Client: The target is toxin YoeB from the Parcubacteria group: MNLLKTKNYIKSTSSLPKKDQVMVLKQERLLAKDMFDSRLHTKKLSGFLNDKVFSFRITRNYRGIFRLSSNDIILFAIGHRKDIYDSLN

The starting minibinder is: MSLAAARAFFDALFRRLLPILRPGRRRGVRRVLGETLLRIAASEESDAALKRRFLRELRETGAEGREKRAAEFPFRLFASMVEYERAAARRQ

The two are predicted to dock like this:
């Protein structure tokens, strides 16, 4: 599947330490190949929209947020797990 | 994006913020975040001025450290989604 990245997602990636940016690329490759890969720990998130929104693991502490659209994965944000899991179900 | 959808998004996220917020911050953070998300949804602002306003108002609530970071994430996520939806609509 194709990965499309928002400006916020790109900015969030760039603000991480370099070692974590390397892991972002590795996990993105897994996500594009199979979003249900066990190493991603993909979780569906509750929302107010009809669209399904998901999180995936980048590192122990960081998660990425995405939505599906046709053959595309749209990547919206990266956040610390404490800020995301406590904020999203 | 409709105001009803923005309100539903806000309600879901704010409920999850409650454990992070000290009780004295909850009402103020709820007001600031809710009003800001509605402004984003209504296409009032989506630029640096809106972000500066949000951060200033959030600071005035007394939210700090993790409280502030946790409240900033719903703002960033929602703004990112709305920006994408608008860009997609313009390409049609």
């Amino acid at each position: 599947m194709n990965l499309l990245k928002t400006k916020n997602y790109i900015k969030s990636t760039s603000s991480l330490p370099k070692k974590d940016q390397v892991m972002v690329l590795k996990q993105e490759r897994l996500l594009a190949k199979d979003m249900f890969d066990s190493r991603l720990h993909t979780k569906k998130l509750s929302g107010f929209l009809n669209d399904k929104v998901f999180s995936f693991r980048i590192t122990r502490n960081y998660r990425g947020i995405f939505r599906l659209s046709s053959n595309d994965i749209i990547l919206f944000a990266i956040g610390h797990r404490k800020d995301i899991y406590d904020s999203l179900n | 994006m409709s105001l009803a959808a923005a309100r539903a998004f806000f309600d879901a996220l704010f409920r999850r913020l409650l454990p992070i917020l000290r009780p004295g911050r909850r009402r103020g953070v709820r007001r600031v975040l809710g009003e800001t998300l509605l402004r984003i949804a209504a296409s009032e602002e989506s630029d640096a001025a809106l972000k500066r306003r949000f951060l200033r108002e959030l600071r005035e609530t007394g939210a700090e450290g993790r409280e502030k970071r946790a409240a900033e994430f719903p703002f960033r996520l929602f703004a990112s989604m709305v920006e994408y939806e608008r860009a997609a609509a313009r390409r049609q």

Consultant: Every structure and outcome here is predicted, and nothing is measured.

Client: Suppose the binder carries p.Arg76Val/p.Glu83Trp. Its Arg76 grazes target Asn8, Ser12, Ile78 and Gly79, and its Glu83, also on helix 4, salt-bridges target Lys7. Would it bind more poorly?

Consultant: Yes, far more poorly, by prediction. No reliable pose emerges. Losing the charge pair may contribute, but the swaps cannot be judged separately.

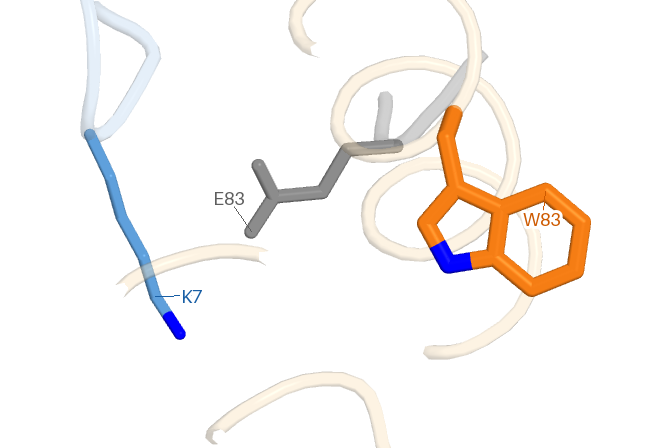
The p.Glu83Trp swap on the parent's pose near target Lys7, with the old side chain gray, the new orange and the target blue. Throughout, dashed lines are the polar contacts of just the one model drawn; the text counts only contacts that most of the models share.

Client: Where does p.Arg16His/p.Arg76Ser land against the parent, our best design so far? Binder Arg16, on helix 1, rests against target Ser87, Leu88 and Asn89.

Consultant: Far below it in the predictions. His16 keeps only target Ser87, and Ser76 just brushes target Asn8. Both replacements may lack the reach.

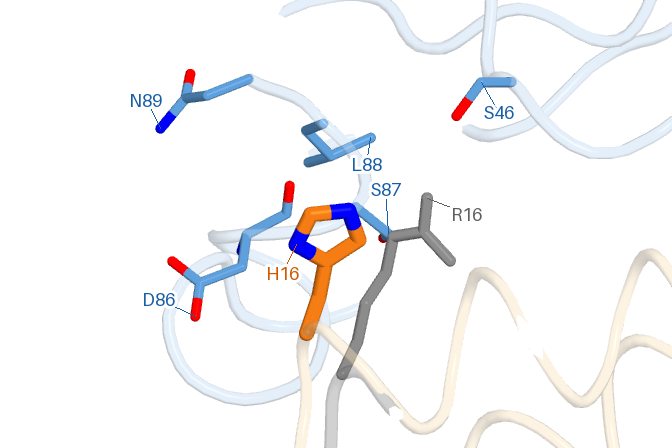
The p.Arg16His swap with target Ser87, Leu88 and Asn89.

Client: If the parent acquires p.Ala6Leu/p.Ser80Asp, which way does binding move? Binder Ala6 has no stable contact, while Ser80 hydrogen-bonds to target Thr6 and the Phe76 backbone.

Consultant: Sharply downward, the prediction says, with no dependable pose. Burying a charge at that snug polar site could be costly, though Leu6 may also matter.

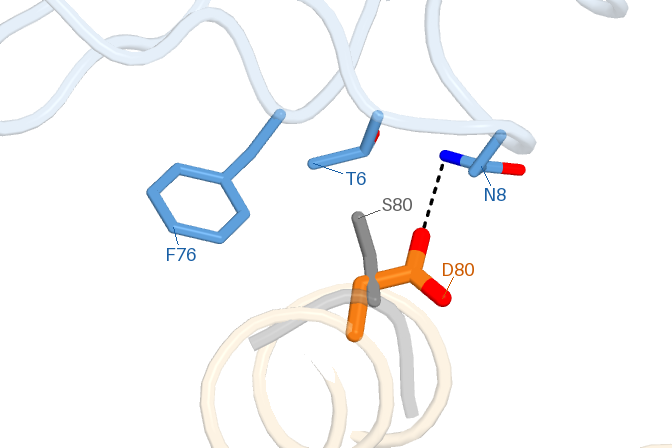
The p.Ser80Asp swap with target Thr6, Asn8 and Phe76.

Client: Suppose p.Phe9Tyr/p.Arg66Ile is present. Binder Phe9 lies against target Phe48, and Arg66 bonds to the target's Lys82 backbone and pairs with its Asp86. Is binding poorer?

Consultant: Yes, it is predicted to be much poorer, and the placement is uncertain. Isoleucine cannot make those polar links, and tyrosine's hydroxyl may suit a greasy contact badly.

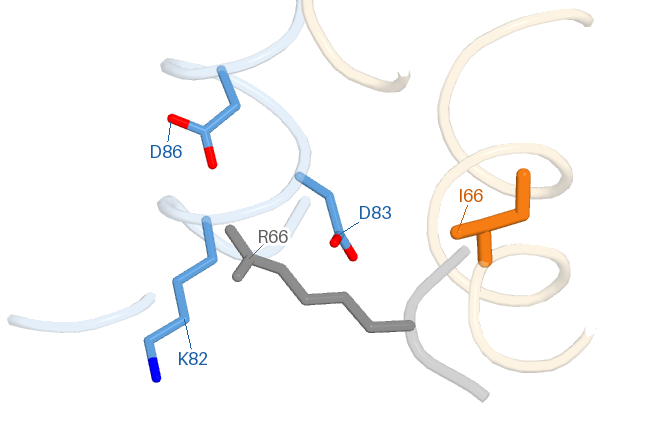
The p.Arg66Ile swap on the parent's pose, near target Lys82 and Asp86.

Client: Where does p.Arg16Phe land, replacing the arginine beside target Ser87 to Asn89?

Consultant: Below the parent, as modelled. The ring meets target Ile84 and Leu88, and the binder shifts. This site may prefer a flexible polar side chain.

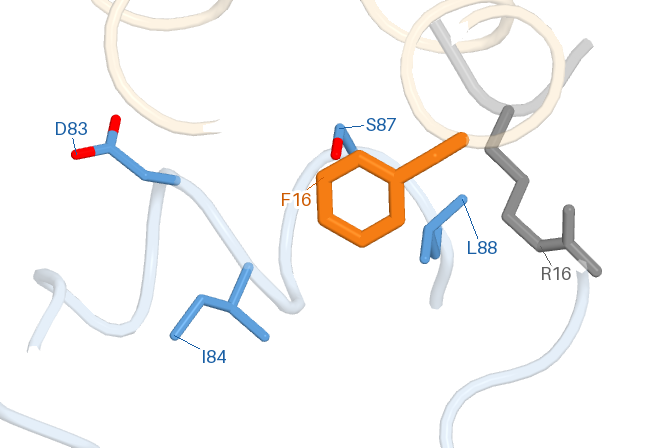
The p.Arg16Phe swap near target Ile84 and Leu88, with the parent laid onto the new pose.

Client: Which way would p.Leu18Arg/p.Glu85Asp move binding? Binder Leu18 has no lasting contact. Glu85, on helix 4, pairs with target Arg67 but sits near target Asp51.

Consultant: Upward, by prediction, so this becomes the parent. Asp85 keeps the salt bridge without crowding Asp51, and Arg18 stays off the target. The shorter acid plausibly eases repulsion, though neither swap is isolated.

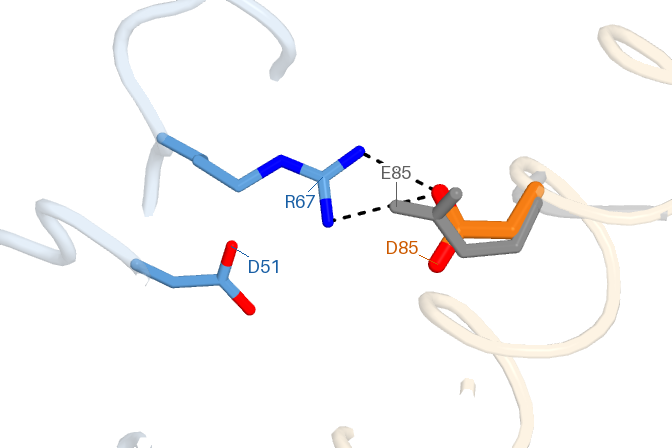
The p.Glu85Asp swap with target Asp51 and Arg67.

Client: Suppose we add p.Leu17Met/p.Glu83Pro, where binder Leu17 touches target Ser87 and Glu83 pairs with target Lys7. A poorer binder?

Consultant: Yes, a far poorer one is expected, with no convincing pose. Proline removes the charge and may distort helix 4; methionine's share is unknown.

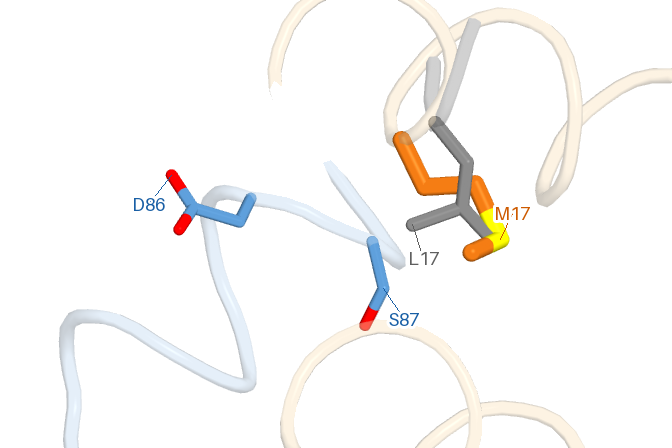
The p.Leu17Met swap on the parent's pose, near target Asp86 and Ser87.

Client: Where does p.Arg76Glu/p.Leu77Thr land? Binder Arg76 skims the target, while Leu77 nestles among target Phe48, Ile65, Phe76 and Leu88.

Consultant: Far below the parent, with no trustworthy computed pose. Threonine probably covers this hydrophobic patch poorly, and the charge reversal may add to the cost.

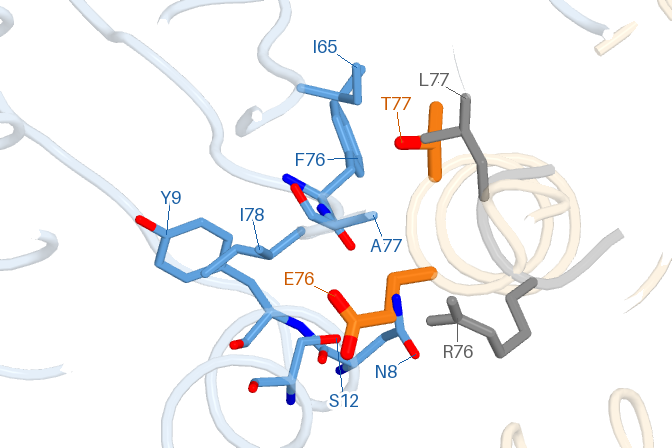
The p.Arg76Glu/p.Leu77Thr swaps on the parent's pose, near target Asn8, Ser12, Ile65 and Phe76.

Client: With p.Tyr84Val/p.Asp85Met, which way does binding go? Binder Tyr84 covers target Thr6, Ile74 and Phe76, and Asp85 pairs with target Arg67.

Consultant: Steeply downward in the prediction, which gives no settled placement. Losing the broad ring, the salt bridge or both could explain it.

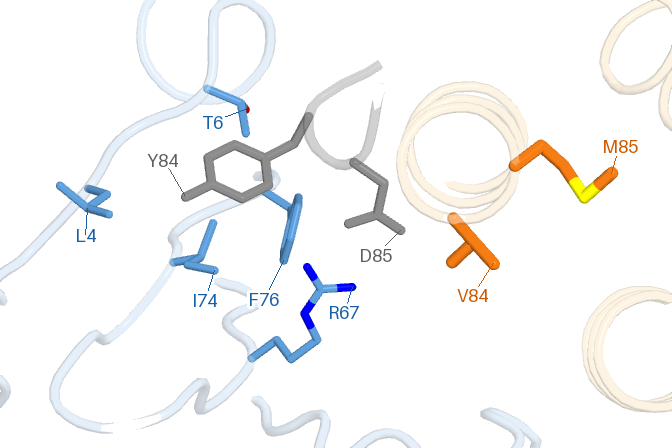
The p.Tyr84Val/p.Asp85Met swaps on the parent's pose, near target Arg67, Ile74 and Phe76.

Client: Suppose p.Ala42Thr/p.Leu55Glu is present, on helices 2 and 3, where neither old residue engages the target. Does binding suffer?

Consultant: No, it is predicted to be about as good, and the parent stays. Neither new residue engages it either, which may be why, although helix 1 contacts rearrange.

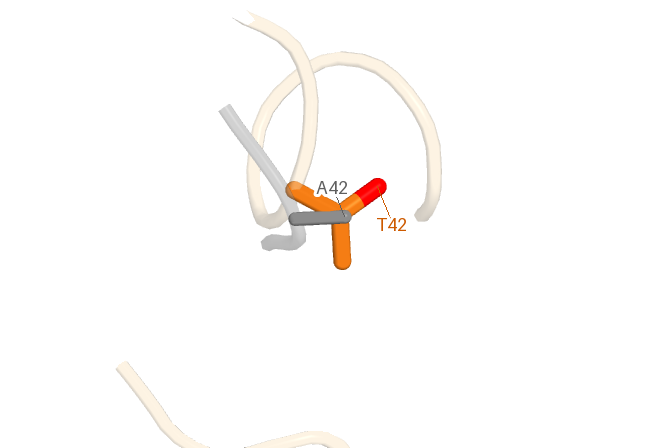
The p.Ala42Thr swap, with no target residue nearby.

Client: Where does p.Asp85Tyr land, replacing the acid paired with target Arg67?

Consultant: Far below the parent, as computed. Tyr85 hydrogen-bonds to target Asp51 and Arg67, but the salt bridge goes, and binder Phe73 loses target Ile65 and Ile78. Neutral hydrogen bonds seem a poor substitute for the charge pair.

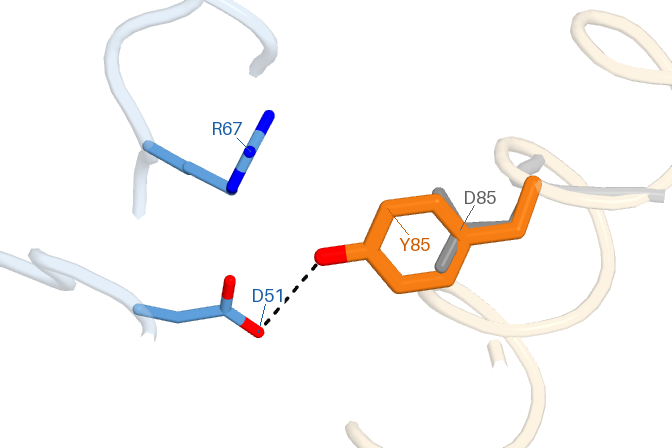
The p.Asp85Tyr swap with target Asp51 and Arg67.

Client: If helix 1 acquires p.Ala4Glu/p.Ala12Glu, where does binding head? These alanines lightly brush target Leu49 and Gly47, respectively.

Consultant: Downward, by prediction. The glutamates make fuller contact with those residues, but binder Leu77 loses target Leu88. Acids may gain little beside an uncharged stretch of loop.

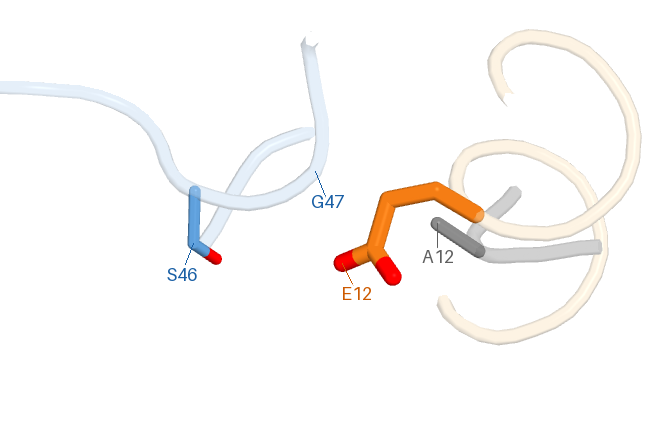
The p.Ala12Glu swap with target Ser46 and Gly47.

Client: Suppose p.Leu13Ser replaces the helix 1 leucine touching target Ser87. Is that a poorer binder?

Consultant: No, a better one is predicted, and it becomes the parent. Ser13 has no steady contact, but binder Arg16 now bonds to the target's Ser46 backbone, and Ala70 meets target Asp83. Some helix 1 contacts with target Leu49, Ser87 and Leu88 go. The smaller residue perhaps lets that helix settle differently.

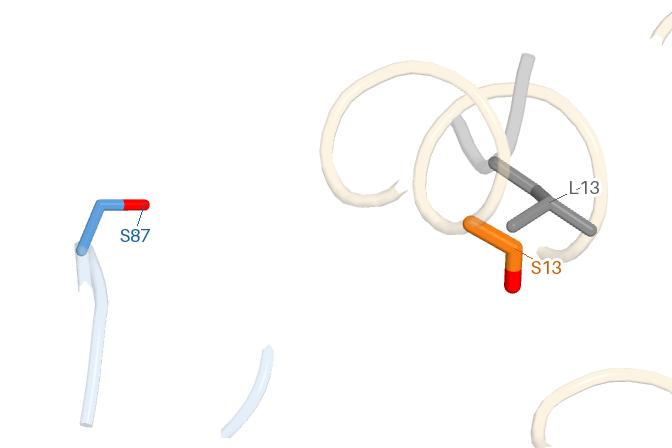
The p.Leu13Ser swap with target Ser87.

Client: Where does p.Thr36Ala/p.Pro74Leu land? Neither old residue, on helices 2 and 4, holds a target contact.

Consultant: On par in the predictions, so it is not kept. Leu74 reaches target Ser87 and Leu88, and binder Arg66 pairs with target Asp86, while Ala70 loses target Asp83 and Phe73 loses target Ile65. Gains and losses may cancel.

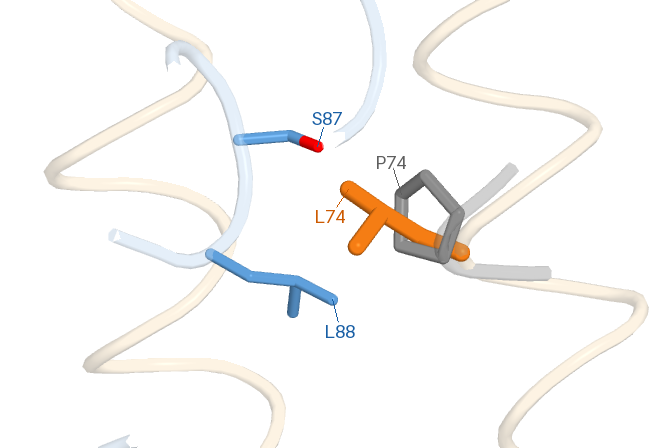
The p.Pro74Leu swap with target Ser87 and Leu88.

Client: Which way would p.Arg16Gln/p.Ala70Gly take binding? Binder Arg16 bonds to target Ser46 and leans on Tyr85, while Ala70 touches target Asp83.

Consultant: Far downward, as modelled. The binder shifts, Gln16 holds no contact, and Gly70 only grazes target Ser87. Lost hydrogen bonds or a glycine-loosened helix 4 could be responsible.

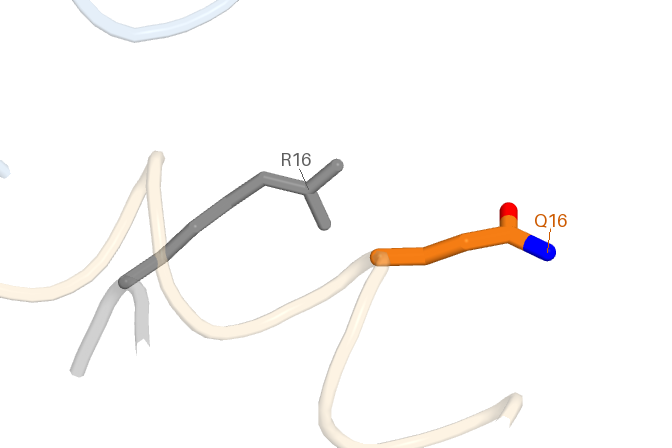
The p.Arg16Gln swap, with the parent laid onto the new pose and no target residue nearby.

Client: Suppose p.Ala70Val/p.Phe73Leu is present. Binder Ala70 meets target Asp83, and Phe73 sits against target Ile65, Ala77, Gly79 and Ile84. Is binding weaker?

Consultant: Yes, much weaker by prediction. Val70 keeps Asp83, but Leu73 lies against target Asp83, Ile84 and Leu88. Leucine probably fails to fill the ring's site, though valine may contribute.

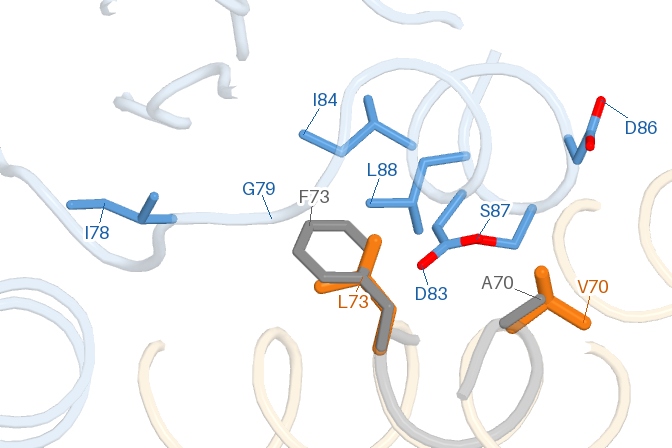
The p.Ala70Val/p.Phe73Leu swaps with target Gly79, Asp83, Ile84 and Leu88.

Client: Where does p.Thr36Ala land alone, given that the threonine is off the interface?

Consultant: Level with the parent, as computed, and it is not adopted. Ala36 is also off the interface, which likely explains it, although binder Ala70 loses target Asp83.

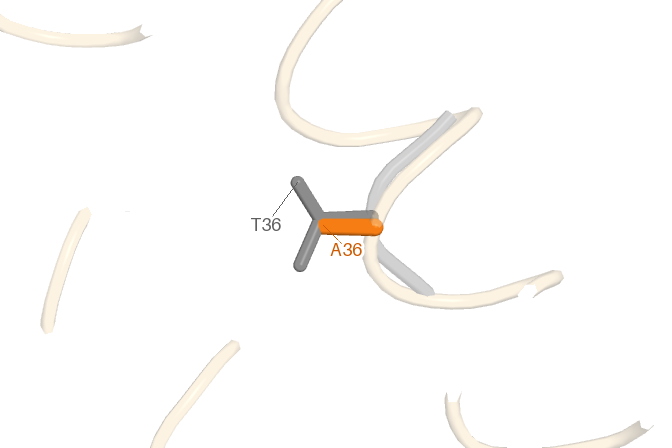
The p.Thr36Ala swap, with no target residue nearby.

Client: If p.Ala8Arg replaces the helix 1 alanine against target Leu49, which way does binding move?

Consultant: Downward, the prediction suggests. Arg8 still touches Leu49, but the backbone hydrogen bond between binder Phe9 and target Gly47 disappears. The extra bulk may hold the helix off this loop.

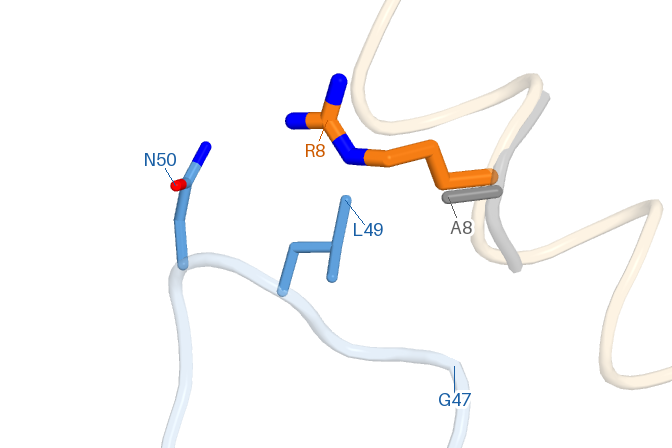
The p.Ala8Arg swap with target Gly47, Leu49 and Asn50.

Client: Suppose we add p.Ile20Thr/p.Arg76Lys. Binder Ile20 skims target Lys82, and Arg76 now bonds to target Ser12 and the Ile78 backbone. A poorer binder?

Consultant: No, about as good by prediction, and the parent stays. Thr20 has no stable contact and Lys76 merely brushes target Asn8. Positive charge may matter more here than arginine's hydrogen bonds.

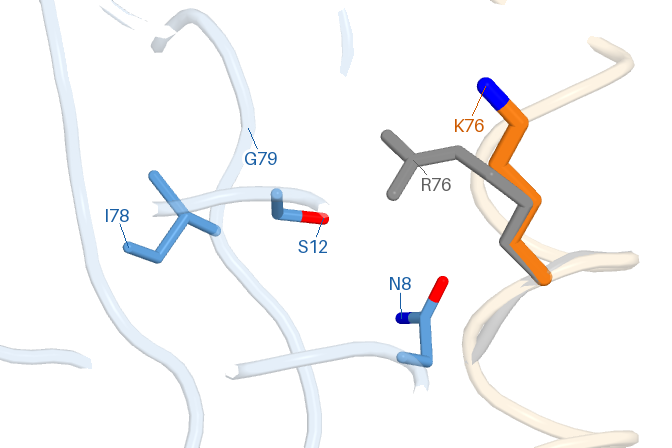
The p.Arg76Lys swap with target Asn8, Ser12 and Ile78.

Client: Which design is best overall?

Consultant: The one carrying p.Leu13Ser/p.Leu18Arg/p.Glu85Asp, predicted to be far better than the start, with a confidently modelled interface: MSLAAARAFFDASFRRLRPILRPGRRRGVRRVLGETLLRIAASEESDAALKRRFLRELRETGAEGREKRAAEFPFRLFASMVEYDRAAARRQ

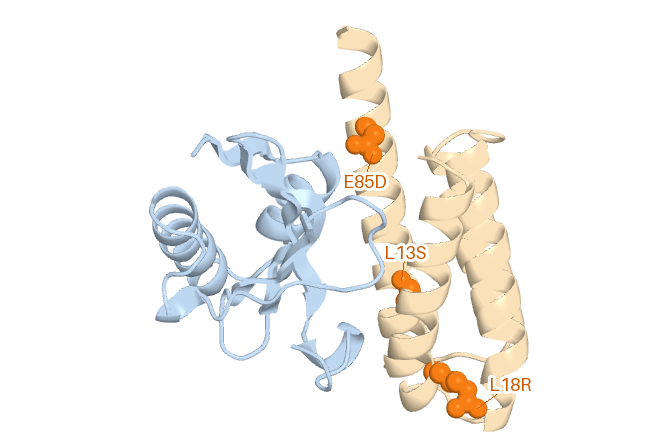
The final complex, with the target pale blue, the binder pale orange and the changed side chains as orange spheres.

Client: What does this target want from a binder?

Consultant: The predictions favor a hydrophobic face on binder helix 4, with Phe73, Leu77, Met81 and Tyr84 covering target Phe48, Ile65, Ile74, Phe76 and Ile84. Around it, they favor a small polar Ser80 for target Thr6, an acid at 83 for target Lys7, a short acid at 85 for target Arg67, and probably a positive residue at 76. Binder Arg66 adds a bond to the target's Lys82 backbone.

On helix 1, they favor small residues at 8 and 13, with Phe9 and Arg16 engaging the target loop from Ser46 to Phe48. They argue against bulk at 8, aromatic rings at 16 or 85, added acids facing that loop, and shrunken hydrophobic residues or new helix breakers on helix 4. Many of these preferences rest on paired swaps, so those at binder positions 8, 13, 16 and 85 have the most direct support.